The binder, a nanobody, covered a largely helical surface of PhnG, a protein of the phosphonate C-P lyase system from Flexistipes. The patch extended into neighbouring loops and combined exposed backbone, acidic side chains and a few nonpolar ones. All structures and binding effects described here were computed, not measured.

Target sequence: MNRRDLNFVFQNSDKNQLNRLYEKISSEQKVIVIQEPTSQTIMLPMKDPVSGGTFYAGEVLVTTSTVEVSGSKGWAMVMDDNPELSLILSTIDGCFASGLYTDLIESLYISTLTKISDTREKINQMVNATKVNFDLM

Starting binder: EVQLVESGGGLVQPGGSLRLSCAASGYINVLFRMGWYRQAPGKGREFVAAIRVYGRTDYADSVKGRFTISRDNSKNTVYLQMNSLRAEDTAVYYCAAKLGPSSSYEYWGQGTQVTVSS

Structure prediction before any mutation:
């Protein structure tokens, strides 16, 4: 498990499992909020393949937060205006950095990767089924 | 154990104002959501207002523009400023809290009486 990927992966987690993990942490550990969840827009830079110049393809709304748990800082950046999810993920990140709840965090990470893989397999099966029907026509 | 204690109720004339407070104790962190419900005699409990840990507020249509919910996270305290009070606002007002995002409202105060009468 790579801490760098935690924010991306856990945004895809089952909400009930994610919420239960947060509730366990917040009942047992003091969570110090350094930066309250704050929404902001970031610009997506892209390179023009012809000119080589930079242009902006759009704006993405994110919510960021920073907490401290047991002496370690936790960070989050989540899609859209979602202060609750931002707090949940920064708290989990801080716990991971402190070496707390690592078995539970890793278990949810693995469960979420399985969910992502199953979703991709279902999409592939739909594409393959459509292709077979088209070929038979 | 989380305990919620309401205060600030009383008798007020129509058009008057009251400020309710609810102090929470027994929780290590800020409470995830806090809110107010009310119950008039012979009626069920109805939602009044709620506030999330970081600023989002919700109001019942009947109180929008007249009531303002706020919180002080350093004290784990929620407030309900009630302006332009009407006779139909007469009820026992209950504070409620959720510890986390997936919980029901798990903790309730004992209630404080608000009476709006000439």
């Amino acid at each position: 498990m790579n801490r760098r990927d935690l924010n991306f992966v856990f945004q895809n987690s089952d909400k009930n499992q994610l919420n239960r993990l947060y509730e366990k942490i917040s009942s047992e550990q003091k969570v110090i909020v350094i930066q309250e969840p704050t929404s902001q827009t970031i610009m997506l830079p892209m390179k023009d393949p012809v000119s080589g110049g930079t242009f902006y393809a759009g704006e993405v709304l994110v919510t960021t937060s920073t907490v401290e748990v047991s002496g370690s800082k936790g960070w989050a950046m989540v899609m859209d205006d979602n202060p609750e999810l931002s707090l949940i993920l920064s708290t989990i990140d801080g716990c991971f950095a402190s070496g707390l709840y690592t078995d539970l965090i890793e278990s949810l990470y693995i469960s979420t990767l399985t969910k992502i893989s199953d979703t991709r397999e279902k999409i592939n099966q739909m594409v393959n089924a459509t292709k077979v029907n088209f070929d038979l026509m | 154990e989380v305990q919620l204690v309401e205060s600030g109720g009383g008798l007020v004339q129509p058009g008057g104002s009251l400020r309710l407070s609810c102090a929470a104790s027994g929780y290590i962190n800020v409470l995830f959501r806090m809110g107010w419900y009310r119950q008039a005699p012979g009626k069920g409990r109805e939602f009044v207002a709620a506030i999330r840990v970081y600023g989002r507020t919700d109001y019942a249509d009947s109180v929008k523009g007249r009531f303002t919910i706020s919180r002080d996270n350093s004290k784990n305290t929620v407030y309900l400023q009630m302006n332009s009070l009407r006779a139909e606002d007469t009820a026992v007002y209950y504070c409620a809290a959720k510890l986390g995002p997936s919980s029901s409202y798990e903790y309730w105060g004992q209630g404080t009486q608000v009476t709006v009468s000439s």

Numbering runs sequentially along each chain and follows no antibody scheme. Each variant was made from the incumbent, the best design up to that point.

## Y27D

In CDR1, the binder's Y27 hydrogen-bonded to target S26 and rested against S27. The Y27D variant was predicted to engage the target less strongly than the starting design did. Aspartate found no steady partner, perhaps because it was too short to lie along the end of the target helix.

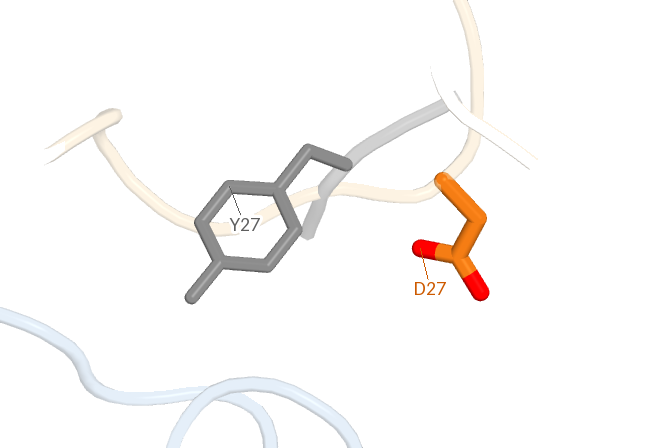
Y27D, with the old binder overlaid on the new pose, the old side chain gray and the new orange; target residues, blue in other close-ups, are too distant to appear. Each close-up shows one of several predicted models, with close polar atoms joined by dashes; the discussion ignores those that don't recur across predictions.

## I28T/S103R

The binder's I28 touched target Q29 and made a backbone hydrogen bond to K30, while S103 in CDR3 had no steady contact. Under I28T/S103R, predicted affinity hardly moved, and the incumbent stayed. T28 only grazed K30, and R103 found no partner. The binder's Y27 also lost its hydrogen bond to S26, suggesting that this bond alone mattered little.

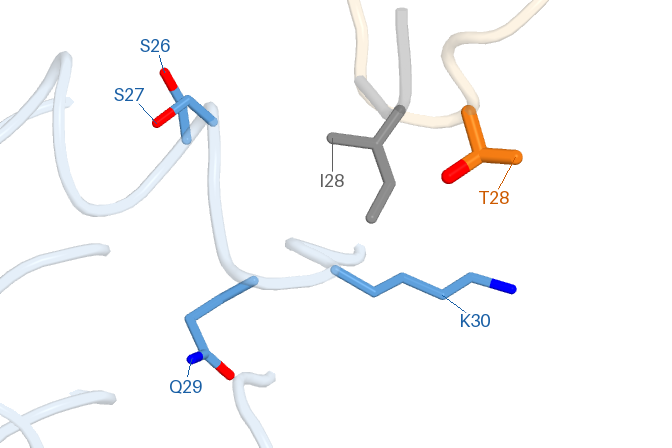
I28T beside target S26, S27, Q29 and K30.

## N29W/Y54K

The binder's N29 hydrogen-bonded to the backbone of target S26, Q29 and V31, and Y54 in CDR2 lay against target V33, E36, P37 and L87. With N29W/Y54K, computed affinity decreased sharply relative to the incumbent. The variant could not be placed reliably. A bulky ring in a polar niche, the loss of tyrosine's broad face, or both may have been responsible.

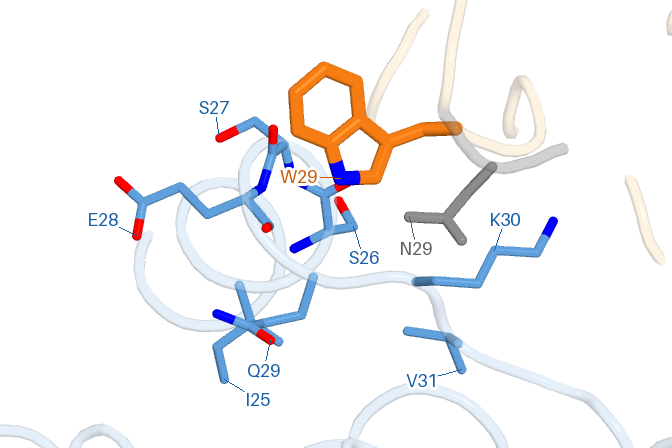
N29W overlaid on the earlier design's pose, with target I25 through V31.

## L31P/L99K

Neither L31 in CDR1 nor L99 in CDR3 touched the target consistently. Next to the incumbent, the L31P/L99K variant was predicted to bind better, and both changes were kept. The new residues made no steady contact either, so the effect was presumably indirect. The binder's Y54 left target E36 for P83 and E84, hydrogen-bonding to the latter, while binder R52 lost its salt bridge to E84.

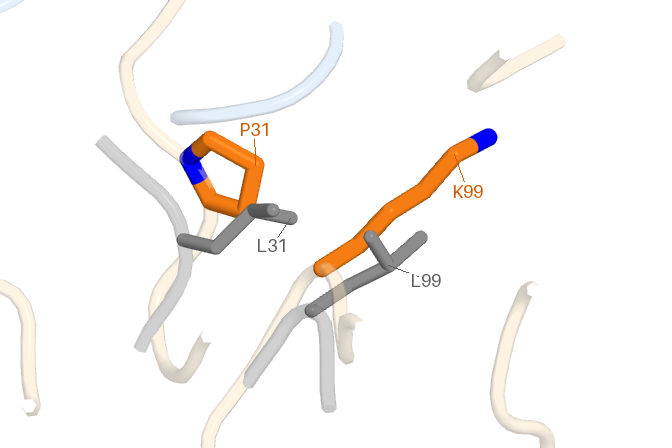
L31P and L99K, with no target residue near enough to be drawn.

## R52Y

R52 in CDR2 now lacked a steady partner. The R52Y variant's predicted affinity rose above the incumbent's, and the change was carried forward. Tyrosine made no lasting contact itself, but its neighbour V53 came to rest against target L87. The change may have helped seat CDR2 on this nonpolar spot.

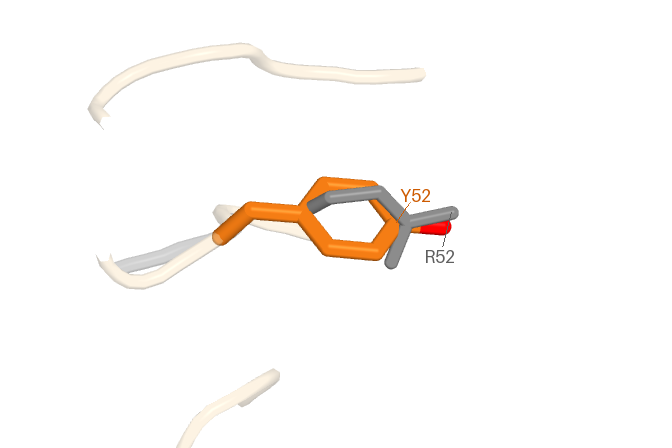
R52Y, with no target residue in drawing range.

## G100K

G100 in CDR3 just brushed target E23. The G100K variant was modelled as engaging the target far less strongly than the incumbent did. Lysine lay against E23 without forming a salt bridge, and the binder's I28 and N29 lost contact with target S27 and K30, respectively. A side chain here may have levered CDR1 away.

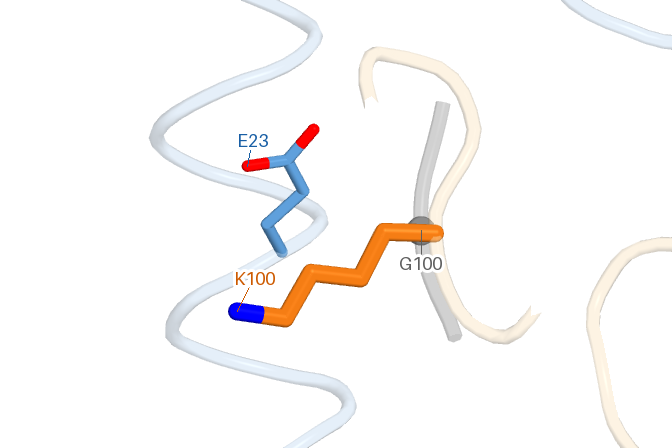
G100K next to target E23.

## N29E/V53L

The binder's N29 held the target backbone and touched K30, while binder V53 met target L87. Under N29E/V53L, predicted affinity moved steeply downward. No dependable pose emerged. Glutamate is longer than asparagine and its charged side chain cannot donate hydrogen bonds, which could explain the loss, although V53L may have contributed.

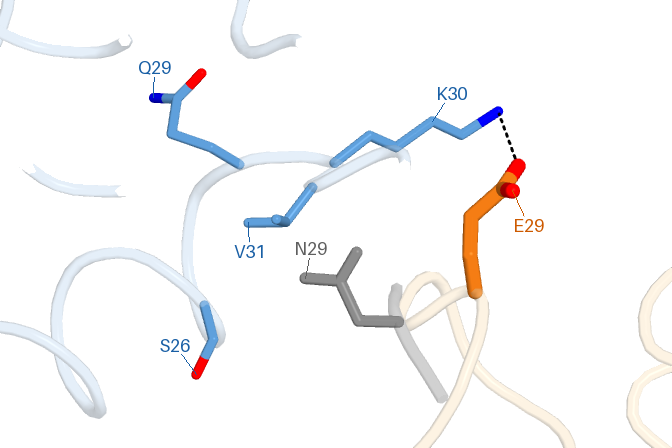
N29E with target S26, Q29, K30 and V31.

## Y27P/S102R

The binder's Y27 hydrogen-bonded to target S26, and S102 in CDR3 made a backbone hydrogen bond to target E23. With Y27P/S102R, computed affinity decreased relative to the incumbent. P27 had no steady contact. R102 kept the backbone bond and reached target N19 and R20, bringing like charges together. Either that repulsion or the missing tyrosine could account for the decline.

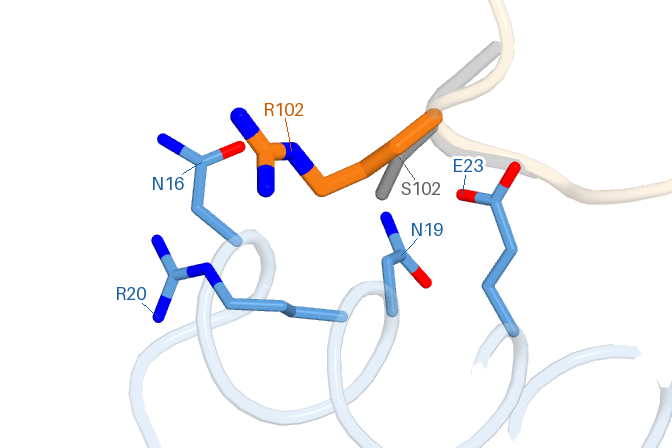
S102R among target N16, N19, R20 and E23.

## I28V/V53L

The binder's I28 lay along target S27, Q29 and K30, and V53 touched target L87. Next to the incumbent, the I28V/V53L variant was predicted to bind far worse. V28 retained only K30, including the backbone bond, while L53 reached target V33 as well as L87. Both changes were conservative, so at least one position seemed sensitive to side-chain size or shape.

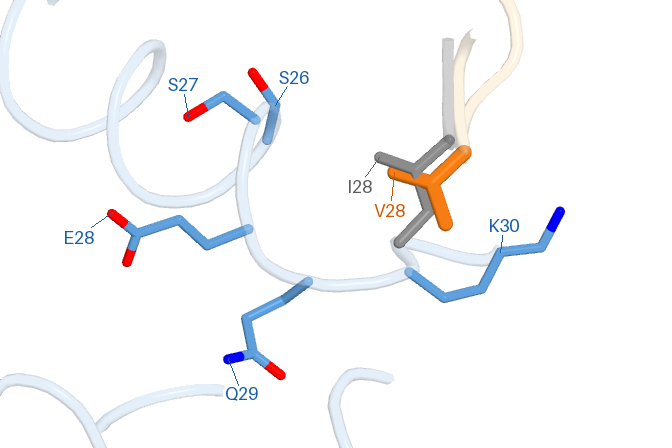
I28V alongside target S26 through K30.

## V53L/R56E

In CDR2, V53 met target L87, and R56 formed a salt bridge with target D81 while leaning on P83. The V53L/R56E variant's predicted affinity sank far below the incumbent's. L53 still touched L87, but E56 put a negative charge near D81, and binder Y27 lost its bonds to S26. Repulsion was a plausible cause, though V53L was never tested alone.

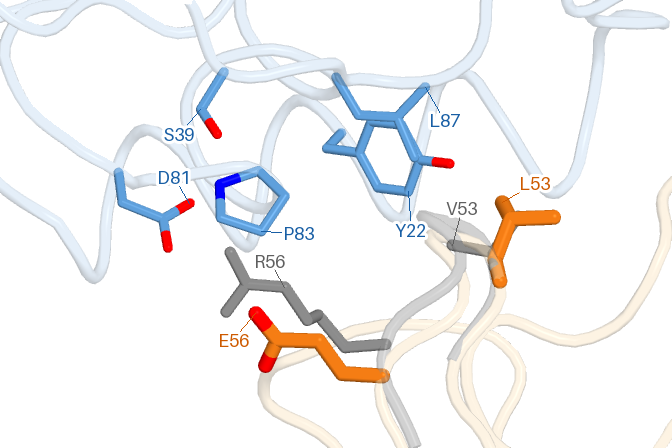
R56E and V53L with target Y22, S39, D81, P83 and L87.

## F32Y/G100V

The binder's F32 sat against target Y22 and E84, while G100 skimmed target E23. The F32Y/G100V variant was predicted to engage the target much less strongly than the incumbent did. Y32 hydrogen-bonded to E84 but left Y22, and V100 pressed on E23. The binder's N29 and P101 lost touch with target K30 and N19, respectively. Crowding at position 100 may have outweighed any benefit from the new bond.

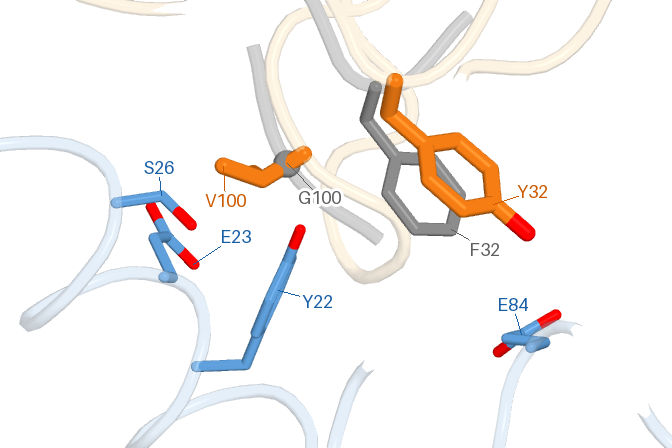
F32Y and G100V near target Y22, E23, S26 and E84.

## R33Y/P101V

The binder's R33, originally paired with target E84, no longer had a steady contact, whereas P101 nestled against target N19, Y22 and E23. Under R33Y/P101V, modelled affinity dropped a long way. The pose was too uncertain to interpret. Proline may have supplied both a close fit and a restrained CDR3, but an indirect role for R33 remained possible.

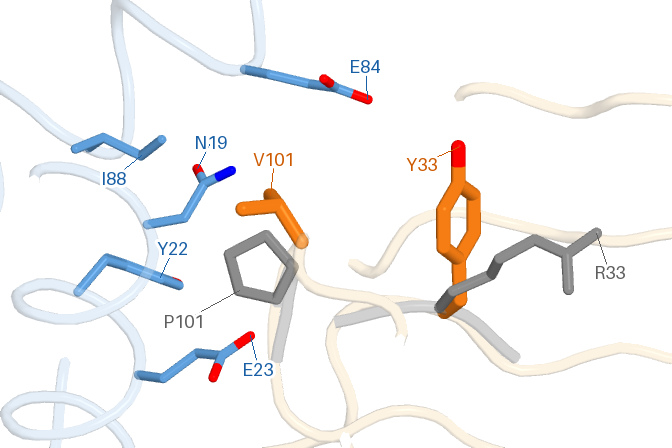
P101V and R33Y with target N19, Y22, E23, E84 and I88.

## Y27G/P101H

The binder's Y27 bonded to target S26, and P101 sat against the same helix. With Y27G/P101H, predicted affinity decreased greatly relative to the incumbent. Again there was no reliable pose. The result was consistent with a need for proline, although removing the tyrosine side chain could also have been costly.

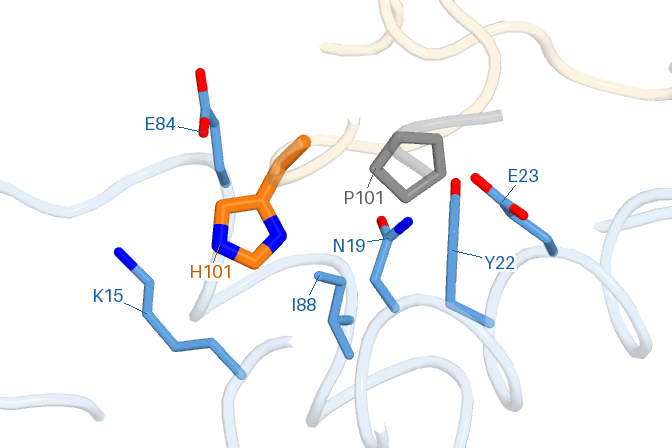
P101H amid target K15, N19, Y22, E23, E84 and I88.

## N29L

The binder's N29 hydrogen-bonded to the main chain of target S26, Q29 and V31. Next to the incumbent, the N29L variant was computed to bind far worse. It had no well-defined placement. Leucine is close to asparagine in size but has no polar side-chain atoms, which pointed to the amide's hydrogen bonds as the important feature.

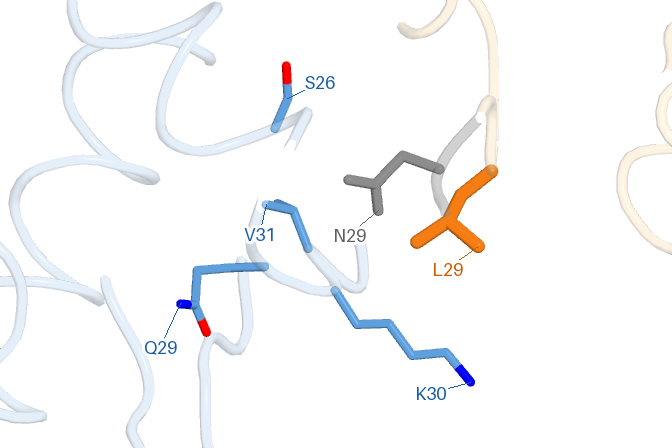
N29L by target S26, Q29, K30 and V31.

## G100V

The binder's G100 made only glancing contact with target E23. The G100V variant's predicted affinity fell far below the incumbent's. Valine touched E23, while binder I28, N29 and F32 lost contact with target S27, K30 and Y22, respectively. Valine thus sufficed for a large loss without F32Y. As with lysine, the likely trouble was lack of room beside the helix, or a loop conformation that needed glycine.

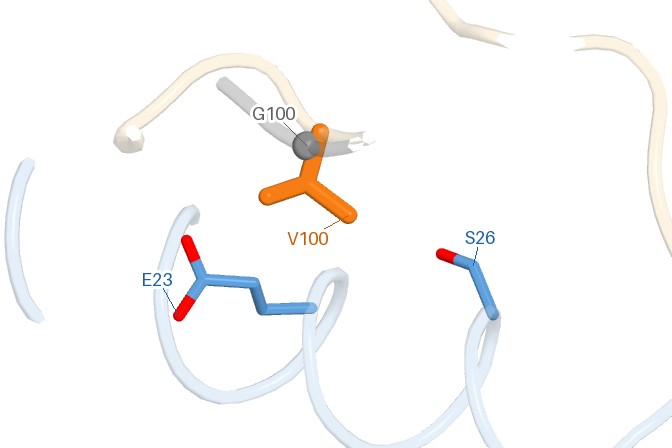
G100V with target E23 and S26.

## Y54E

The binder's Y54 spread across target P37, P83, E84 and L87. The Y54E variant was predicted to engage the target far less strongly than the incumbent did. Glutamate lost L87 while keeping the other partners, and binder Y27 no longer bonded to S26. A carboxylate probably suited neither the nonpolar surface nor the acidic E84.

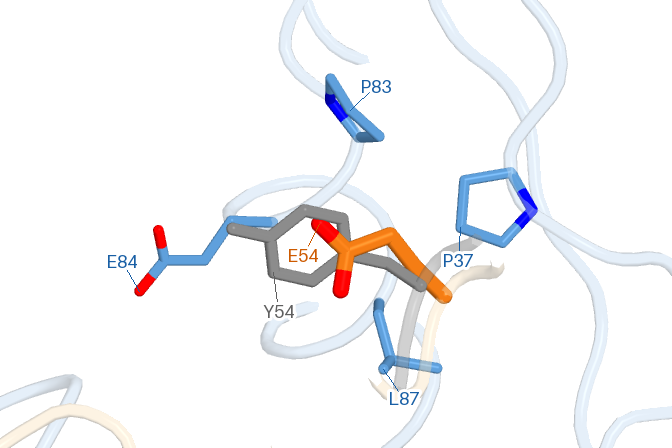
Y54E against target P37, P83, E84 and L87.

## Y54R

This change put a positive charge in place of the same tyrosine, which covered target P37, P83, E84 and L87. Under Y54R, predicted affinity moved sharply downward. No trustworthy pose was available to explain it. Since both charges fared poorly, the patch seemed to prefer an uncharged aromatic ring.

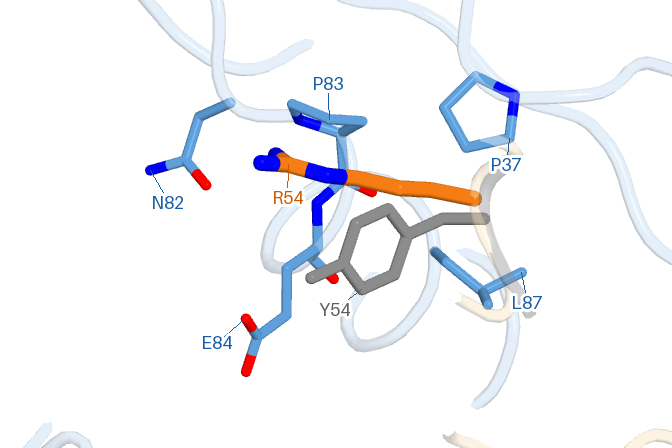
Y54R overlaid on the earlier design's pose, with target P37, N82, P83, E84 and L87.

## The resulting design

The best design carried L31P/R52Y/L99K and was predicted to bind far better than the start, with moderate confidence in its modelled interface. None of the new residues touched the target steadily, so they may have acted by shaping the loops.

Final sequence: EVQLVESGGGLVQPGGSLRLSCAASGYINVPFRMGWYRQAPGKGREFVAAIYVYGRTDYADSVKGRFTISRDNSKNTVYLQMNSLRAEDTAVYYCAAKKGPSSSYEYWGQGTQVTVSS

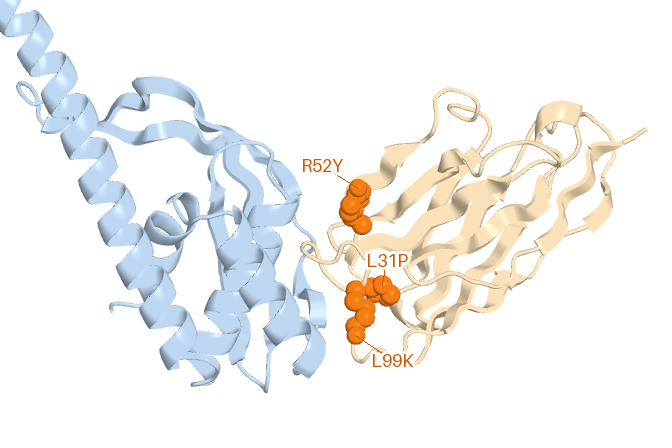
The final complex, with the target pale blue, the binder pale orange and the L31P, R52Y and L99K side chains as orange spheres.

Against this target, the predictions most clearly favor a binder with an amide at N29 to bond to the target backbone, an aromatic ring at Y54 over target P37, P83 and L87, and glycine at position 100 beside target E23. Single changes supported each of these and, with a smaller effect, tyrosine at position 27.

Evidence from paired changes is less direct. It favors keeping the binder's I28 along the target loop, a compact V53 on target L87, a positive R56 opposite target D81, and P101 against the helix. The predictions disfavor replacing the amide at binder position 29, a charge at 54 and added bulk at 100, and they more tentatively warn against like charges near target D81 or R20.